# Minibinder variants against a Herbiconiux GNAT superfamily N-acetyltransferase

Target sequence: MITLRTTTTDDPAFRELEAEQVADVMRRYSSDDPGPSVHGGLAAVVAEQSQGDGDARIPVGCIALSPLGEGRDGEAEIKRVYVRESARGQKVARRLLAAMEEIAREGGTRILKLEVGQMQPEAVALYTSEGWQRTDCYGYWKDEPLVICMMKRLDAFPAAAATA

Starting binder: NLLETFRRAAKYFTDGEARDRFIARFAEFERQLIEHRRRRREHGDNFDSDEERRAYQQEIAEIREQYAELYRMGEPYMDQ

Predicted starting complex, target first:
């Protein structure tokens, strides 16, 4: 059983998962540059797994929402999308994305952006299937040759236009 | 690991000349990438001249081209 919990980037569970994600990315790209911290982020969501009724909830995945900086009102960045190997194949990353897209929309974000590496083709495929499109790079990794930047507009209402 | 995927793909080439070209291009790609990352870490956006900035941007373009070519050459041997 996997449940999602909205929290902050200061949450110890998020911090632990963030450290794992950073280490995984550094290993994948043979890099010693961890990139910037998501300190002071707008929101975080942690996915937690339990074995059953009353059991401890174990963090298994995370996602963060960060501001894009001055002059970019209405835009925000998805960071730290990560799922522990033990929880993969259960659509956890897709659920984390959907939850954060809704949080961002409720907070007034109209455009989401993210940076993802070409050495993460499963992530690129996920984002593409969820309606993300390629865009010009913008962030800390903009000069990394293997980075792909993507964006998604949140002010579209494809399924519930009558209620928007 | 994508780099391991390229190494693995090289084993399945049946044309020796094509395999040697792939391996050589992969070695050059890896070298260029490591050197670029060292430079980015040391300089960031702080260049002494437009020539240095243009050379840096050309370096990025060349690495992207090498990656694209490696992917095309190795794709038939990569699992989906």

All structures and outcomes here were predicted by computation, and none was measured in an experiment.

## Y67K

The binder's Tyr67, in helix 3, rested against the target's Gln118 and Leu146. With lysine there, the variant ranked worse than the starting design, which remained the baseline. The model could not place it reliably on the target. A flexible, charged side chain probably made a poor substitute for a ring beside leucine.

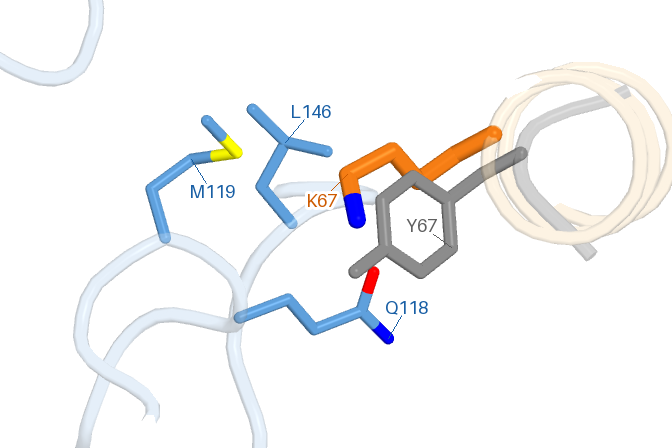
Y67K near the target's Gln118, Met119 and Leu146, with the old side chain gray, the new one orange and target residues blue. Dashes in these pictures mark polar contacts in a single prediction; the text counts only contacts that most of the models share.

## Y67F

This replacement removed only the hydroxyl from the ring that touched Gln118 and Leu146. Predicted affinity was essentially unchanged, so tyrosine stayed. Phe67 kept both contacts and reached the target's Met119, as did the binder's Tyr71, while binder Arg40 gained a hydrogen bond to the target's Tyr140 backbone. The hydroxyl appeared dispensable.

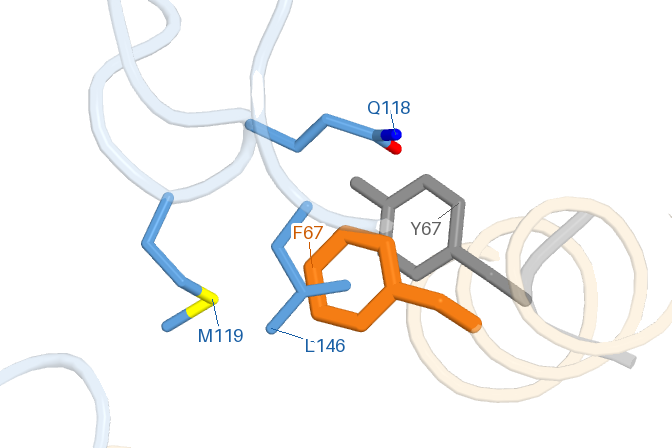
Y67F with target residues Gln118, Met119 and Leu146.

## L3F

Leu3, in the binder's first helix, only grazed the target's Ser30. Phenylalanine was expected to enhance affinity, and this variant became the baseline. The ring settled against Ser30, and binder Leu2 gained contact with target Leu146. The larger side chain may have seated this end of the helix more snugly.

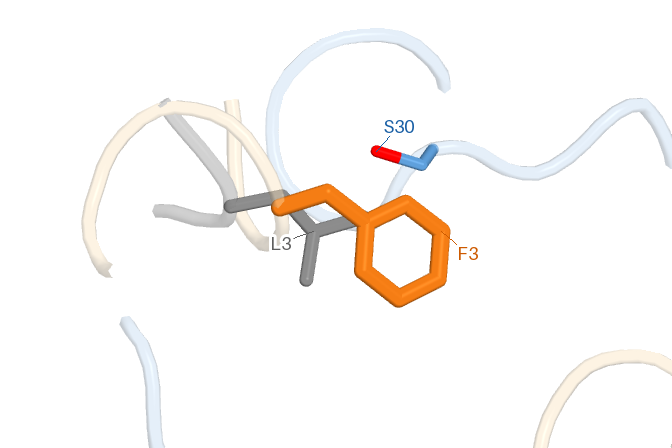
L3F beside the target's Ser30, with the old binder superimposed on the new pose.

## R37Y, R41Y and D45E

Arg37, in binder helix 2, hydrogen-bonded to the backbone of the target's Tyr29 and Ser30 and formed a salt bridge with Glu144. Binder Arg41 paired with target Asp32, and the binder's loop residue Asp45 with target Lys142.

The variant ranked far worse and was dropped. No dependable binding pose emerged. Removing positive charges from opposite acidic loops was a plausible cause, although the replacements were not separated.

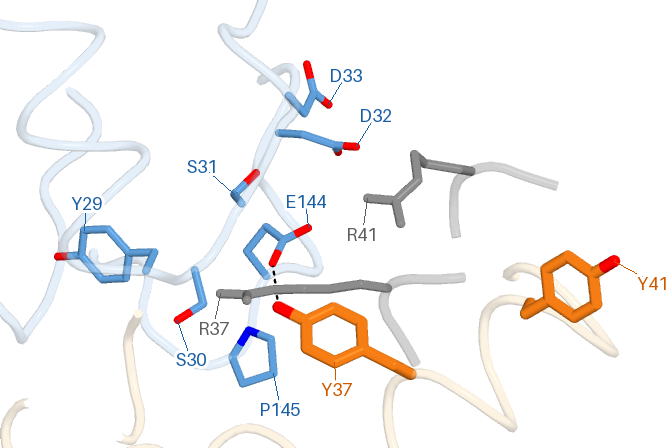
R37Y and R41Y with the target's Tyr29, Ser30, Asp32, Asp33 and Glu144 among the residues drawn.

## N1D

The binder's first residue, Asn1, hydrogen-bonded to the target's Ser30. Aspartate ranked about level with it and was not adopted. Asp1 lost that bond and merely brushed the target's Arg27, Arg28, Ser30 and Met119, suggesting that the bond contributed little.

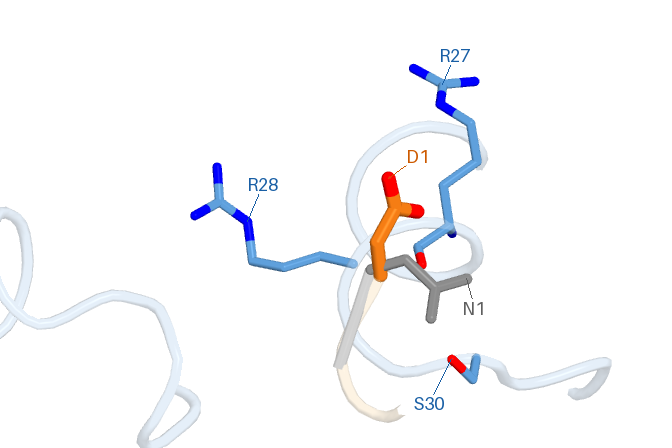
N1D with target residues Arg27, Arg28 and Ser30.

## L2M, R37V and R40S

Binder Leu2 made a backbone hydrogen bond with the target's Arg28 and nestled against Tyr29, Met119 and Leu146. Arg37 engaged the target's Tyr29, Ser30 and Glu144. Arg40, also in helix 2, paired with target Asp33, bonded to the Tyr140 backbone and lay against Trp141 and Asp143.

By the model, this variant was much less likely to bind, and it was discarded. Its position on the target was uncertain. Valine and serine lack arginine's reach and charge, a likely explanation, but L2M could also have contributed.

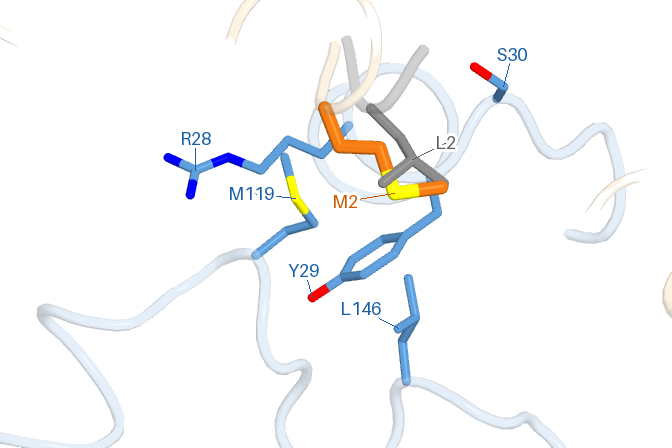
L2M with target residues Arg28, Tyr29, Ser30, Met119 and Leu146.

## D45Y

The binder's Asp45 formed a salt bridge with target Lys142 but also sat near the like-charged Asp143. Predicted affinity decreased with tyrosine, so aspartate stayed. Tyr45 leaned on Asp143 without the salt bridge, and binder Arg40 switched from target Asp33 to Glu144. The attraction to Lys142 may have outweighed the nearby repulsion.

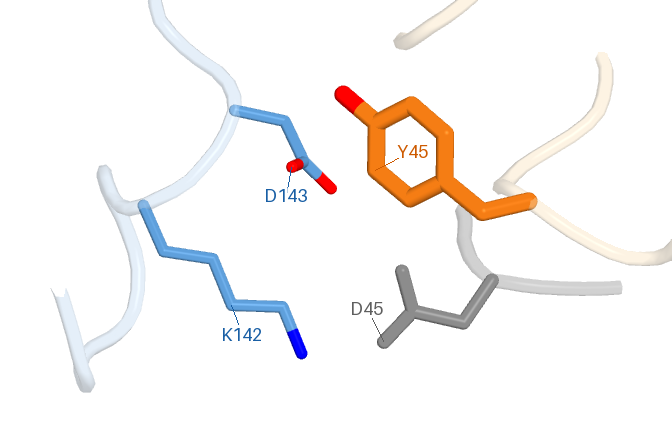
D45Y with target residues Lys142 and Asp143.

## Y67N

In the current baseline, binder Tyr67 covered the target's Gln118, Met119 and Leu146. Asparagine was expected to reduce affinity and was rejected. It hydrogen-bonded to Gln118 and still touched Leu146, but lost Met119. Elsewhere in the binder, Phe29 met Leu146 and Arg40 again traded Asp33 for Glu144. A small polar group apparently could not make up for the ring's broad surface.

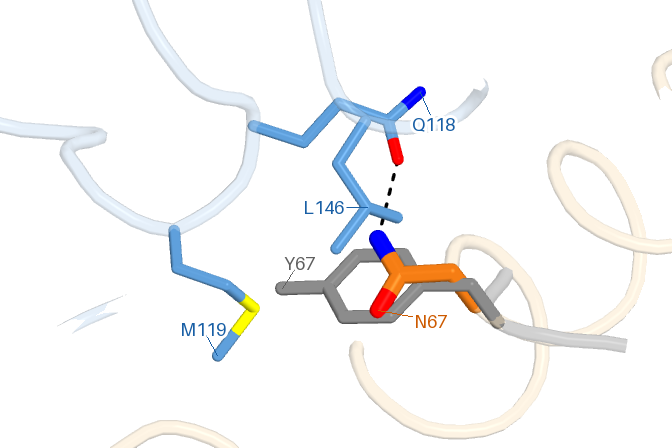
Y67N with target residues Gln118, Met119 and Leu146.

## R40K

This replacement preserved the charge of binder Arg40, which contacted the target's Asp33, Tyr140, Trp141 and Asp143. The variant ranked worse, leaving the baseline as it was. Lys40 retained only a faint contact with Tyr140. Charge alone seemed insufficient, probably because arginine's longer side chain and flat guanidinium group can hydrogen-bond and pack at once.

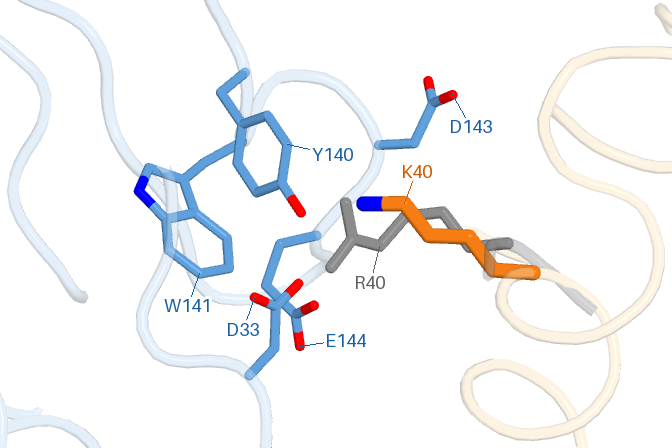
R40K with target residues Asp33, Tyr140, Trp141, Asp143 and Glu144.

## Y67L

Leucine took the place of the binder's ring over Gln118, Met119 and Leu146. The model made this variant less likely to bind, and it was not kept. Leu67 touched Gln118 and Leu146 but missed Met119. As with asparagine, the shorter side chain seemed to cover too little of the target patch, even though this one was hydrophobic.

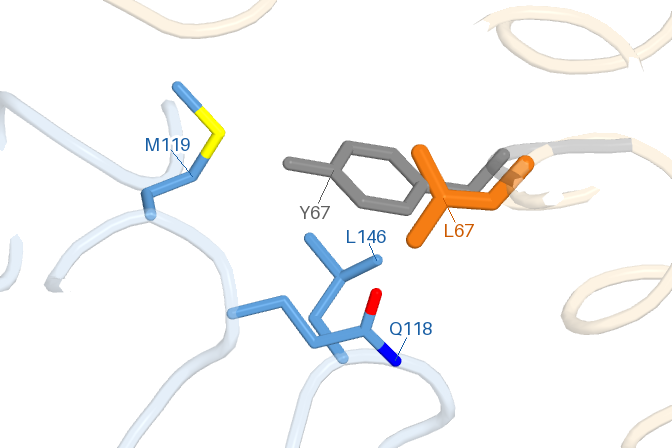
Y67L with target residues Gln118, Met119 and Leu146.

## H36Y

His36, in binder helix 2, hydrogen-bonded to the backbone of the target's Asp143 and lay against Pro145. Predicted affinity fell sharply with tyrosine, so histidine remained. Tyr36 kept both interactions, but binder Tyr56 lost its hydrogen bond to Asp143, and binder Asp45 was no longer close to that residue. The bulkier ring may have disturbed the fit around this target loop.

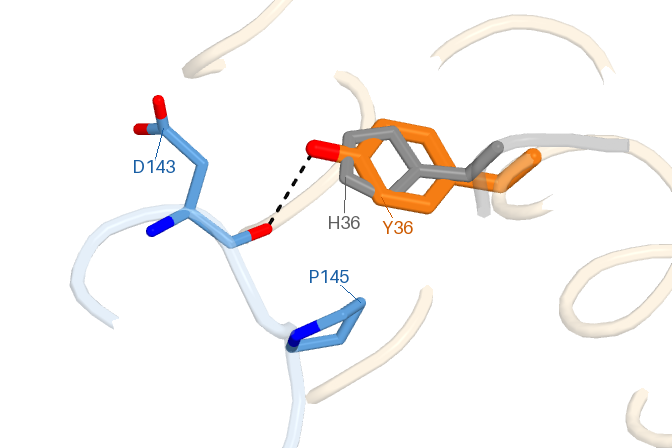
H36Y with target residues Asp143 and Pro145.

## E59A

Glu59, in binder helix 3, had no persistent contact with the target. The alanine variant ranked better and became the baseline. Ala59 made no steady contact either, so the interface did not explain the gain. Alanine's preference for helices, or less negative charge facing an acidic site, might have helped.

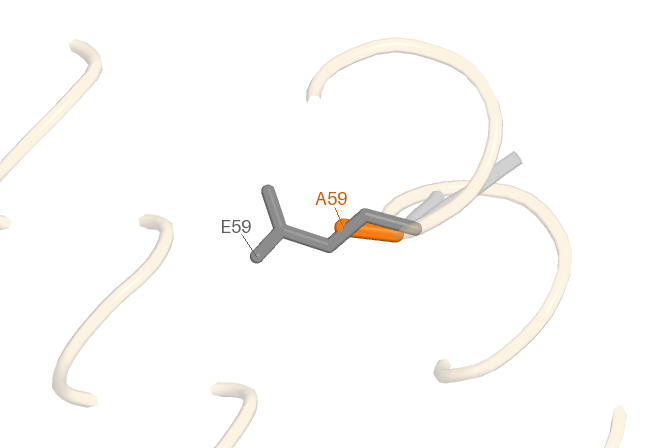
E59A, with no target residue near enough to draw.

## M78F

Met78, late in binder helix 3, also lacked a lasting target contact. Phenylalanine left predicted affinity about the same and was not carried forward. It too stayed off the interface, consistent with the lack of effect.

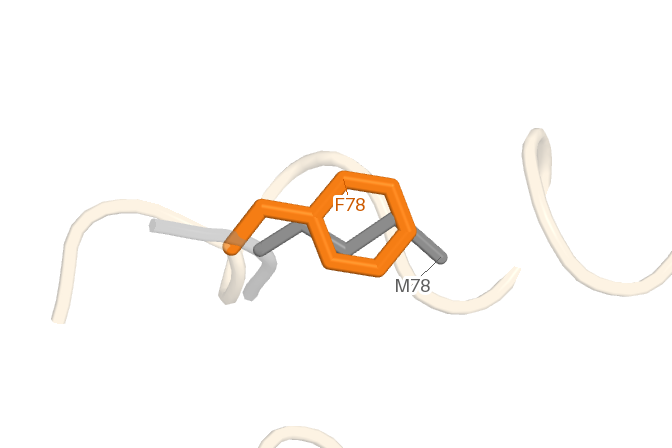
M78F, with no target residue within drawing range.

## F26L, Y67F and M78F

Of these binder residues, only Tyr67 steadily touched the target, at Gln118, Met119 and Leu146. Phe26, in helix 2, and Met78 did not. Predicted affinity increased, and all three replacements entered the baseline.

Phe67 kept the tyrosine's contacts, Phe78 grazed Met119, and Leu26 remained off the interface. The binder's Thr5 and Tyr71 now met Met119, and its Phe29 met Leu146, so fuller coverage of this hydrophobic patch was a plausible reason. Y67F and M78F had each been neutral on earlier baselines, but F26L was never tested alone, so none could be credited individually.

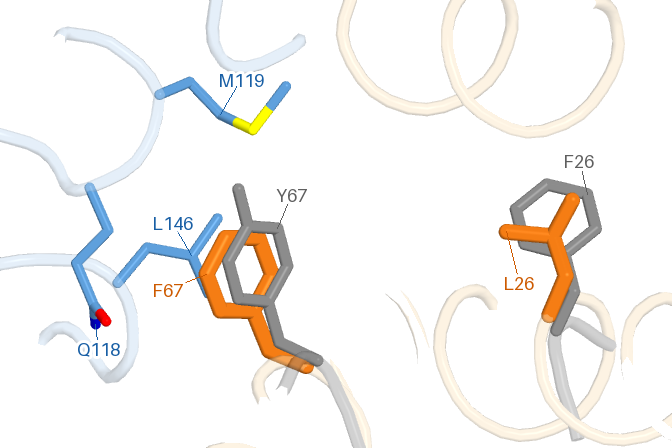
Y67F and F26L with target residues Gln118, Met119 and Leu146.

## R64I

Arg64, in binder helix 3, rested on the target's Pro145. Isoleucine ranked worse and was set aside. It still touched Pro145, while the binder's Leu2 lost contact with target Met119. These contacts offered no clear explanation, though a β-branched residue may have suited the helix less well.

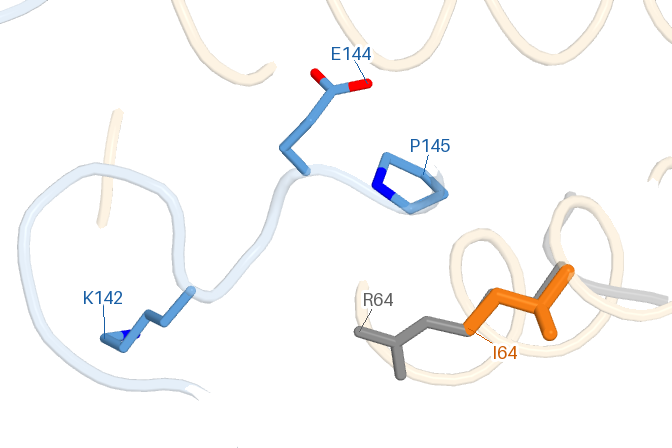
R64I with target residues Lys142, Glu144 and Pro145.

## L33P, F67W and F78Y

Binder Leu33, in helix 2, lay against the target's Pro145 and Leu146. Phe67 covered Gln118, Met119 and Leu146, and Phe78 lightly touched Met119. The combination was expected to reduce affinity greatly and was abandoned. The model found no trustworthy arrangement for the complex. Proline may have broken the helix or tryptophan crowded the patch, but no replacement was isolated.

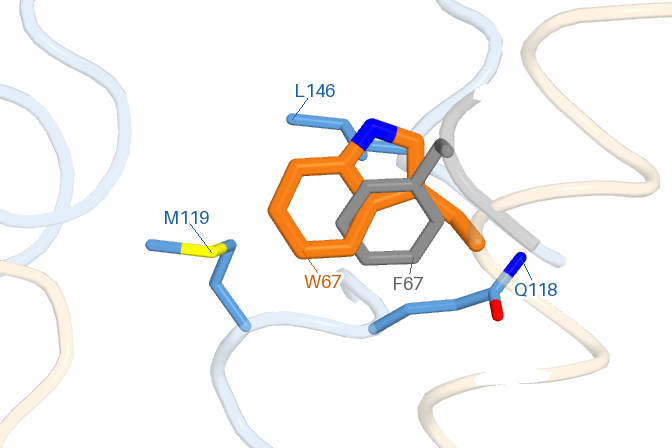
F67W with target residues Gln118, Met119 and Leu146.

## The final design

The best design carried L3F, F26L, E59A, Y67F and M78F. It ranked far better than the start, and its interface was predicted with confidence.

Final binder: NLFETFRRAAKYFTDGEARDRFIARLAEFERQLIEHRRRRREHGDNFDSDEERRAYQQAIAEIREQFAELYRMGEPYFDQ

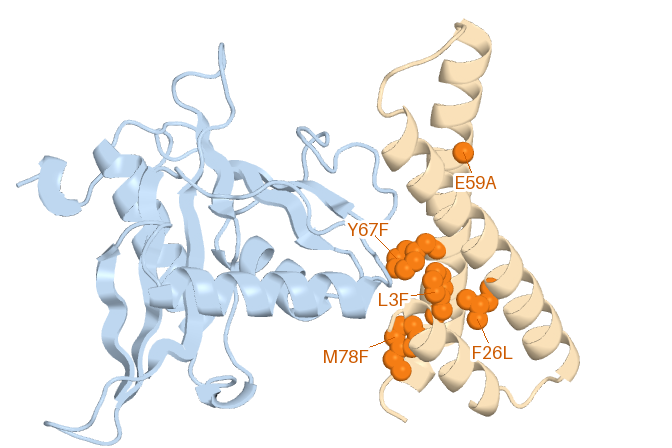
The final complex, with the target pale blue, the binder pale orange and side chains that differ from the start as orange spheres.

## What the predictions favored against this target

The target's acidic loops were best met by binder arginines: Arg37 with Glu144, Arg40 with Asp33 and Glu144, and Arg41 with Asp32. Only position 40 was tested alone, and even lysine fell short there. The predictions also favored aspartate at binder position 45, opposite Lys142. Binder His36 and Tyr56 hydrogen-bonded to target Asp143, while Leu33, Ile63 and Arg64 packed around Pro145.

The target's Met119 and Leu146 suited mostly hydrophobic partners, supplied by binder Leu2, Phe29, Phe67 and Tyr71. Position 67 did best with phenylalanine or tyrosine, and position 3 with phenylalanine against target Ser30. Away from the interface, alanine was preferred to glutamate at 59.

The predictions argued against lysine, asparagine or leucine at binder position 67, tyrosine at 36 or 45, and isoleucine at 64. Combinations that removed helix 2 arginines or put proline in that helix also ranked far worse.